Substitutions in a nanobody against tRNA 5-hydroxyuridine methyltransferase

The target was tRNA 5-hydroxyuridine methyltransferase from Bacillota.

Target sequence: MEEYAKANAIPIAQPETMRFIEVLIKSTNAKKVLEIGSAIGYSAISMAMCGASVTTIERDENMLSVVRSNIKKYAFDKRIKVLAGDALSVVENLSGTFDFIFLDAAKGQYPEFLPHLLRLLKDGGILVSDNILYRGMVATDELAIRRKTTIIKRLRAYLDTLCHSDELTTAIVPIGDGAAVSVKKSSNRQ

Starting nanobody, numbered sequentially along the chain: EVQLLESGGGLVQPGGSLRLSCAASGFTGTPIISSWVRQAPGKGPEWVSGILVETGSTYYADSVKGRFTISRDNSKNTLYLQMNSLRAEDTAVYYCARLDRYRDGSAELYRGQGTLVTVSS

Co-folded model of the target and the binder:
């Protein structure tokens, strides 16, 4: 049996989560996708293969080099746009609207993303927030759980905001580590 | 030491068929995306088709949809492209490519040397 120092340095979406996203993109014919959290480019390339134009955000220079190289080698440089920078700063300054938004970034920042994502999401658009049940219970003793209390509290606040929002209809789906699926309601004409 | 070896290219008349193969050897990573990319003379590369290995889903560029079929034989570590109803504009060097994930979380994209497909009368 091989012994590993397990390093999840670059997580990717779980297979069931990626298949769920594929179904959503295809069933709604989503064309413009925003991804928060590029990682190795797996999700961005997968969504581009489904037919979408993808905007993805990454800040790490080593990861940017890898992702851009992979996109170019797959000939997706006209379908996938990589924005460099801190994800929150990027979305604060991003304009336009998207049909589909995939949030898979630092979980403690989810509440801070939401106002910007609502602005960027078209009416009837879909927001998928991944890993919202968080593996806070993973490989735990009491000390490990205590160190993740702030992230858990922020995720609970995020979910509370999603469920009480007048702008969104949200369902929690037990796929992967849990996903919140939200649809933006049509604006009232007041 | 990793190797992707494409084969099955050649000269074919319009309307004909070819089957490309890509044999992989020496890989220590886990494949997550396998694809075919082509490059016509004097043009930039064009993504043709791909498989999301973990979901099994297959996808095609609009220019080849309905005519080409991608498949993978995991037991032989081989990727295929069945090309039917070939057209002159399909003339290109066809490369197989795969994105592999490693235990340290890094990813590496590999591309073979290509096989030439010429569609001409």

All structures and binding effects described here were computed, not measured.

1. The first mutant combined E54Y in CDR2 with A107Y in CDR3, replacing residues that lay against target P15 and I40, respectively. Predicted affinity was much higher, and this became the working design. Y54 stayed on P15, while Y107 reached target I10 and I12 as well as I40. Covering these hydrophobic loop residues probably helped, although neither substitution was tested alone.

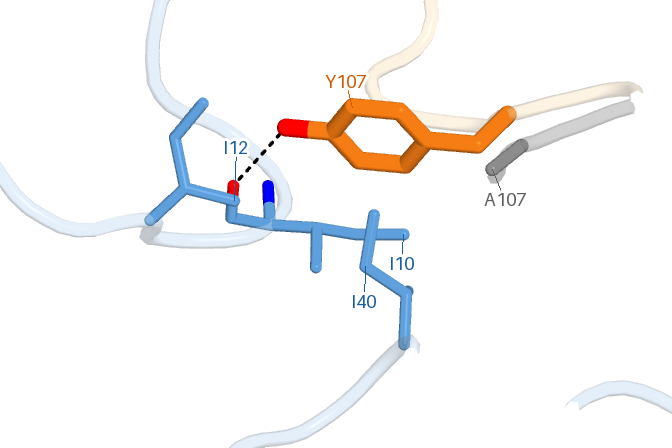
Binder A107Y beside target I10, I12 and I40, with the old side chain gray, the new one orange and target residues blue. The close-ups each come from a single predicted structure, whose polar contacts are dashed; the text follows the consensus of the predictions, so the two can differ.

2. S57D changed a serine that hydrogen-bonded to target E22, and Y107F removed the hydroxyl from the ring on target I10, I12 and I40. The mutant had far lower predicted affinity and could not be placed reliably. Repulsion between the new aspartate and E22 was a plausible cause.

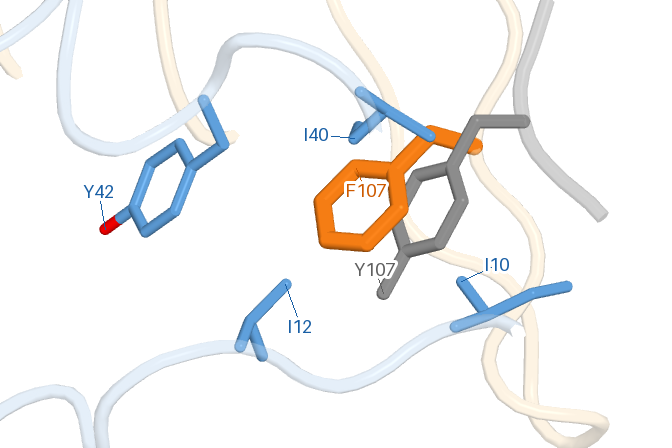
Binder Y107F with target I10, I12, I40 and Y42.

3. L52I and T55P both altered CDR2. L52 had rested on target E22, S46 and M49, while T55 hydrogen-bonded with target R19 and E22. Predicted affinity fell sharply, and no dependable pose emerged. Proline lacks both threonine's hydroxyl and a backbone NH, and isoleucine branches closer to the backbone than leucine, so either could have spoiled the loop's fit.

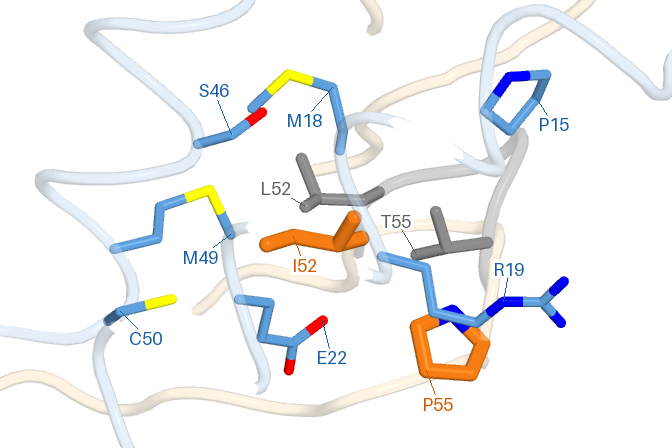
Binder L52I and T55P among target R19, E22, S46 and M49.

4. Y54F trimmed the ring on target P15, and L99V shortened a CDR3 residue that touched target Y74 and shared a backbone hydrogen bond with it. Predicted affinity was lower. In a shifted pose, F54 kept P15 and added contacts with target Y42 and R19, but V99 only grazed Y74. Binder I33 lost its hold on Y74, and binder T55 its backbone hydrogen bond with R19. These losses may have outweighed the gains.

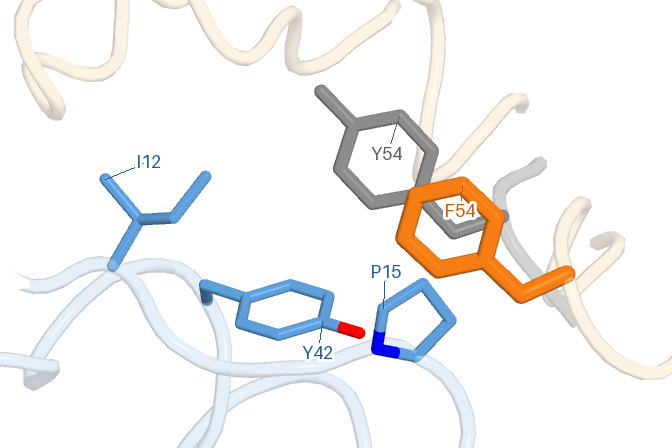
Binder Y54F near target I12, P15 and Y42.

5. T55D and Y107E put acids in place of the threonine bonded to target R19 and E22 and the tyrosine on target I10, I12 and I40. Predicted affinity was higher, and both were carried forward. D55 formed a salt bridge with R19, while E107 met target G41 and hydrogen-bonded to the backbone of target Y42. The binder shifted, its S35 gaining a hydrogen bond to target Y74 as its I33 left that residue. The new polar contacts may have paid for the lost packing.

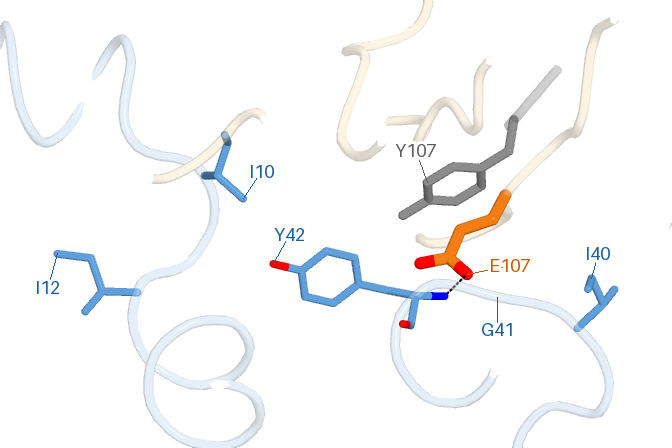
Binder Y107E with target I10, I12, I40, G41 and Y42.

6. I32Y enlarged a CDR1 residue lying on target Y42, and E107V replaced the glutamate bonded to that residue's backbone. Predicted affinity was far lower, with no convincing placement of the binder. Valine's side chain could not supply the hydrogen bond, and the added ring may have crowded Y42.

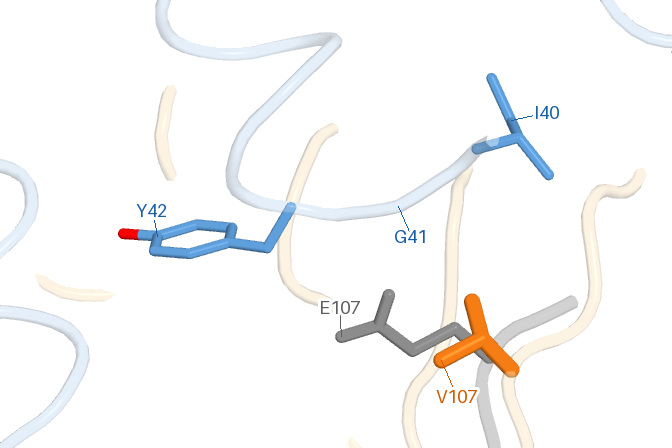
Binder E107V, overlaid on the working design's pose, with target I40, G41 and Y42.

7. Two binder leucines changed next, through L52F and L109P. The first had touched target Y42 and M49, the second target I40, N70 and Y74. Predicted affinity dropped steeply, leaving the pose uncertain. Phenylalanine may have been too bulky beside M49, though this mutant could not separate its effect from the proline's.

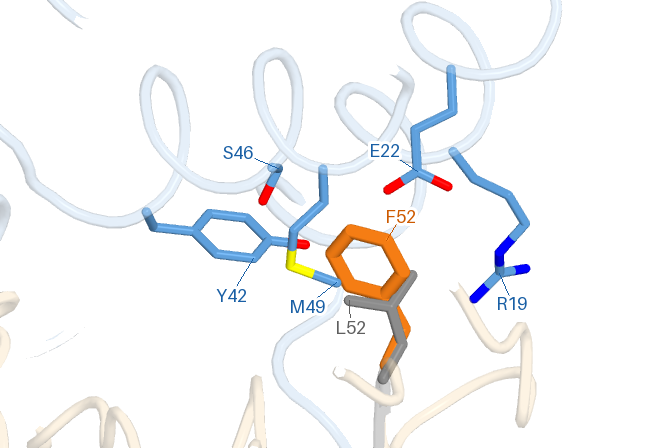
Binder L52F amid target R19, E22, Y42, S46 and M49.

8. S35G removed a side chain hydrogen-bonded to target Y74, and L109Q put a polar amide where leucine had met target I40, N70 and Y74. The result was much lower predicted affinity. The nanobody took a different pose, with G35 making no lasting contact and Q109 just brushing target D60. Changing both neighbors of Y74 at once probably loosened the original arrangement.

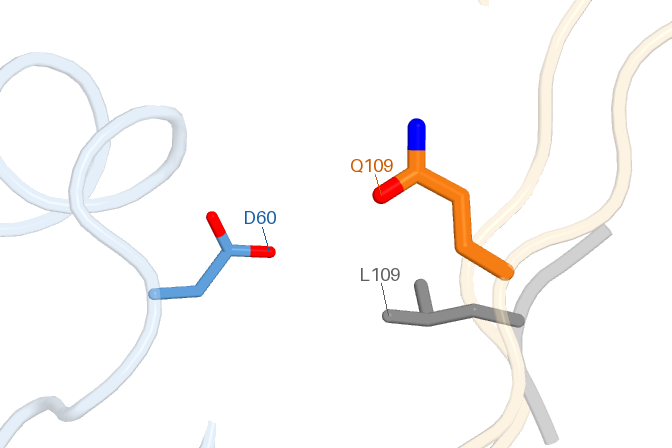
Binder L109Q near target D60, with the earlier binder superimposed on the mutant's pose.

9. R98N and R101D replaced two CDR3 arginines that made only light contact, R98 with target Y74 and R101 with target I10, Q14 and Y42. Predicted affinity was far lower, and the complex could not be modelled with confidence. Such faint contacts did not explain the loss; a change in the loop's charge or shape might have been responsible.

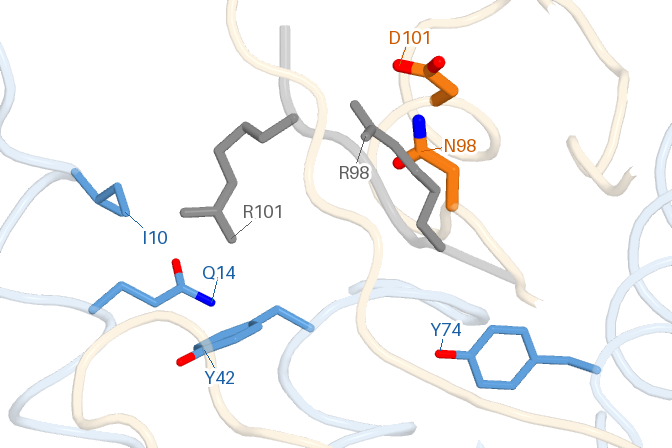
Binder R98N and R101D, overlaid on the working design's pose, with target I10, Q14, Y42 and Y74.

10. Y59N shortened a CDR2 residue that hydrogen-bonded to target E22 and lay across target M49 and C50, while E107L replaced the glutamate at target G41 and Y42. This pair gave much lower predicted affinity and no trustworthy pose. Asparagine probably could not span the ring's surface, and leucine had no polar group to offer the Y42 backbone.

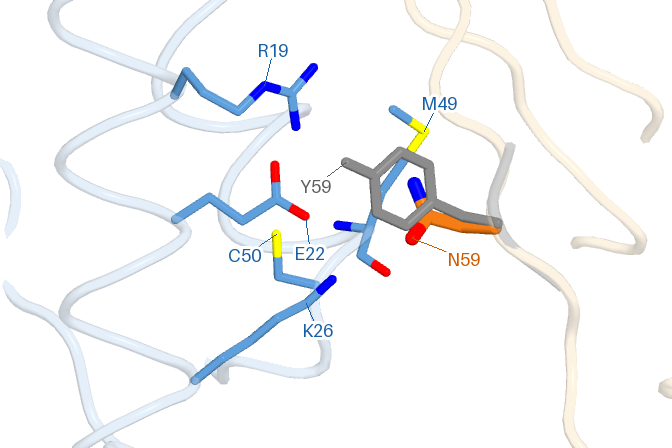
Binder Y59N, overlaid on the working design's pose, with target E22, K26, M49 and C50.

11. S35G and L52I came together, altering the serine bonded to target Y74 and the leucine against target Y42 and M49. Predicted affinity fell far below that of the working design, and no clear binding mode appeared. Both substitutions had accompanied large losses before, suggesting that side-chain shape mattered at these sites, though neither was isolated.

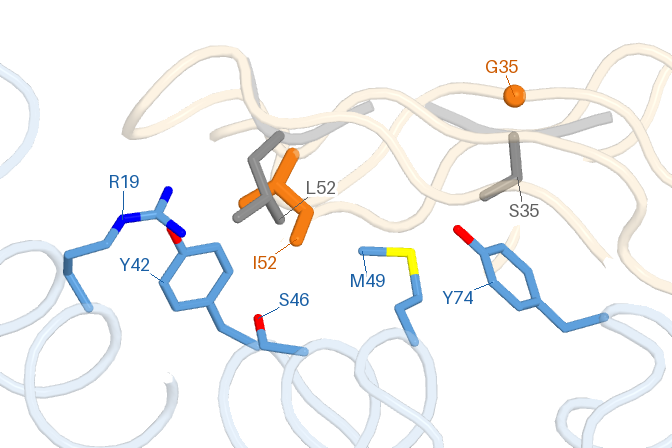
Binder S35G and L52I, overlaid on the working design's pose, with target Y42, S46, M49 and Y74.

12. I33F and L109W introduced aromatic rings. I33 had nestled among target Y42, I45 and M49, and L109 against target I40, N70 and Y74. Predicted affinity was much lower. There was no reliable structure to inspect, but the rings may have needed more room than these sites allowed.

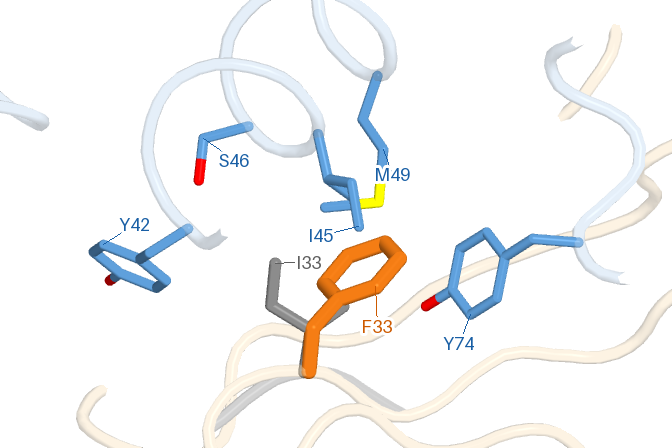
Binder I33F, overlaid on the working design's pose, with target Y42, I45, M49 and Y74.

13. Y54I replaced the ring on target P15, and Y102D changed a CDR3 tyrosine with no persistent target contact. A large fall in predicted affinity followed, with the pose unresolved. Aromatic rings often stack well on proline, which isoleucine may have failed to match. The contacts offered no explanation for any effect at binder position 102.

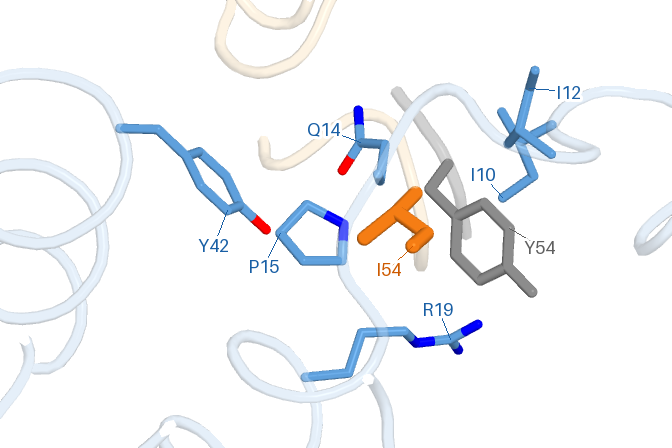
Binder Y54I near target Q14, P15, R19 and Y42.

14. T30S altered a CDR1 residue that had no steady partner on the target, and R101K exchanged the arginine skimming target I10, Q14 and Y42. Predicted affinity was essentially unchanged, and the working design was retained. S30 grazed target N8, and K101 grazed I10. Preserving the hydroxyl and the positive charge at these lightly engaged positions probably left little to disturb.

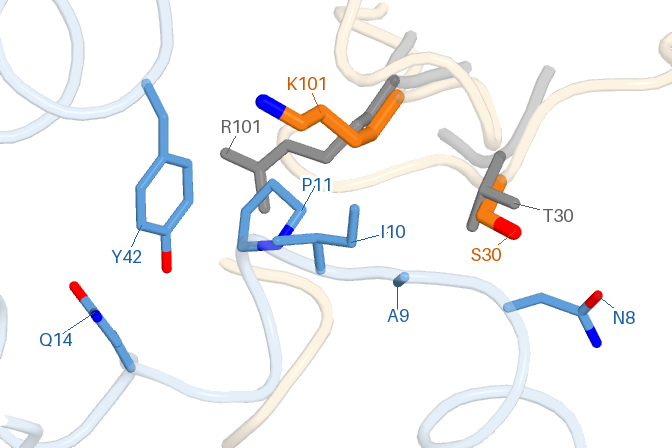
Binder T30S and R101K with target N8, I10, Q14 and Y42.

15. Y54F took the hydroxyl off the ring at target P15, while D55T replaced the aspartate paired with target R19. Predicted affinity stayed about level, and neither was kept. F54 held P15 and gained a backbone hydrogen bond with R19, T55 leaned on R19, and binder S57 switched its hydrogen bond from R19 to target E22. The salt bridge thus seemed replaceable, and L99V became the likelier cause of the loss in mutant 4.

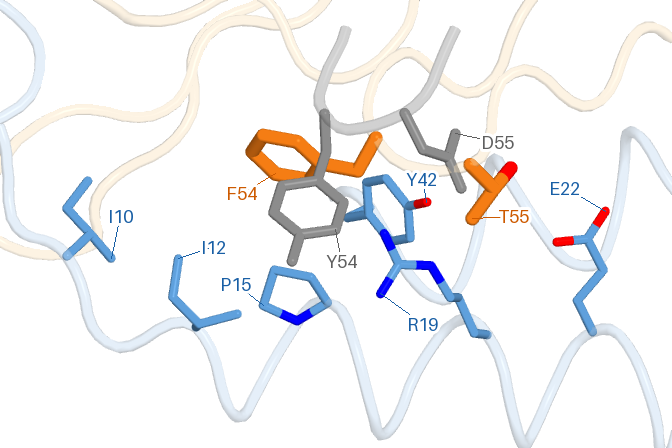
Binder Y54F and D55T beside target P15, R19 and E22.

16. S34V changed a CDR1 residue in slight contact with target Y74, and Y59N removed the ring on target E22, M49 and C50. Predicted affinity came out lower. V34 remained marginal, while N59 kept M49 and hydrogen-bonded to target K26 but lost E22 and C50. The new bond apparently did not replace tyrosine's broader coverage. The steeper fall in mutant 10 suggested that E107L had added a cost there.

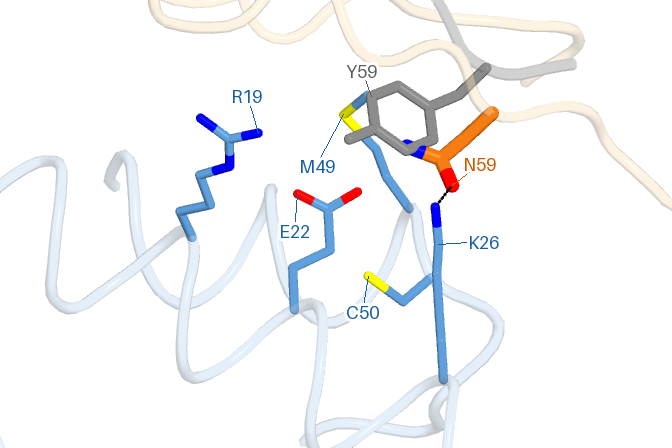
Binder Y59N with target R19, E22, K26, M49 and C50.

17. S35T added a methyl group to the serine against target Y74, and R101Y replaced the arginine lightly touching target I10, Q14 and Y42. The mutant had lower predicted affinity. Y101 settled on target I10 and P11, and binder T30 on target N8 and I10, but T35 left Y74 and only brushed target M49. Extra packing at the edge seemingly could not offset a poorer fit at Y74.

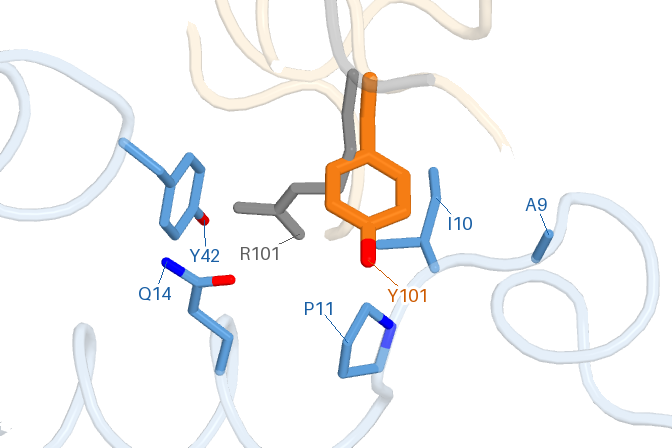
Binder R101Y near target I10, P11, Q14 and Y42.

18. D55T was paired with L109P, replacing the aspartate salt-bridged to target R19 and the leucine on target I40, N70 and Y74. Predicted affinity was higher, and both entered the working design. T55 packed against and hydrogen-bonded with R19 and target E22, whereas P109 made no sustained contact. As the pose shifted, binder I33 regained its packing and backbone hydrogen bond with Y74, and binder I32 reached target I12, though binder S35 lost its hydrogen bond. Proline may have acted indirectly by shaping CDR3, and its acceptance here pointed toward L52F as the problem in mutant 7.

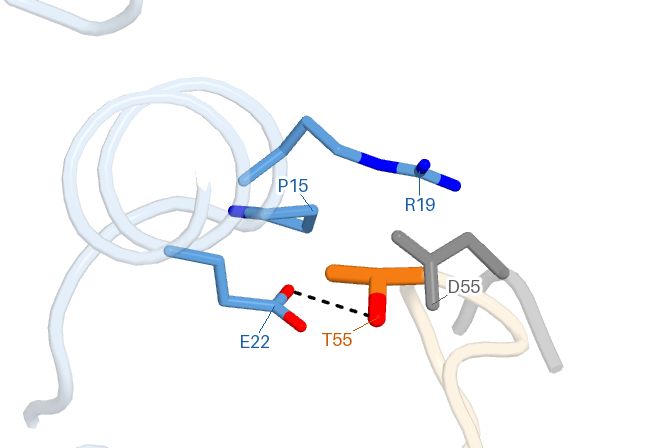
Binder D55T with target P15, R19 and E22, the earlier binder superimposed on the mutant's pose.

Mutant 18 was the best design overall, with a confidently modelled interface and much higher predicted affinity than the start. Its net substitutions were E54Y, A107E and L109P, since position 55 had returned to threonine.

Final sequence: EVQLLESGGGLVQPGGSLRLSCAASGFTGTPIISSWVRQAPGKGPEWVSGILVYTGSTYYADSVKGRFTISRDNSKNTLYLQMNSLRAEDTAVYYCARLDRYRDGSEEPYRGQGTLVTVSS

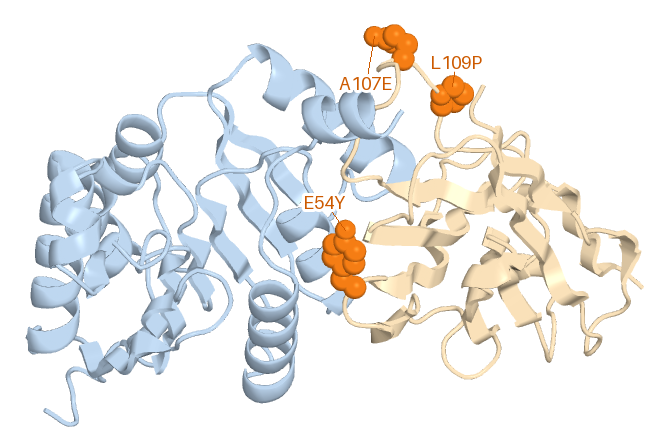
The whole final complex, with the target pale blue, the binder pale orange and side chains that differ from the start as orange spheres.

The predictions favored a binder that fitted closely around target Y74 and covered the hydrophobic surface of target Y42, I45 and M49. Binder I33 bridged those sites, supported by I32, a small serine at 35, leucines at 52 and 99, and framework V37 and W47. Along the target helix bearing P15, R19 and E22, the preferred binder residues were an aromatic at 54, threonine or aspartate at 55, and the hydroxyl-bearing S57 and Y59 facing E22.

In the final model, binder R101, Y102, R103 and G105 lay along the target stretch from Y4 to I12, combining packing with backbone hydrogen bonds. Glutamate at 107 and proline at 109 belonged to the favored combination, although neither was among its main contacts. The predictions argued against extra bulk at binder 32, 33 or 52, branching near the backbone at 35, 52 or 99, glycine at 35, proline at 55, acids at 57 or 101, and loss of the rings at 54 or 59. Each of these cautions came from paired substitutions, so the share owed to any single position remained an inference.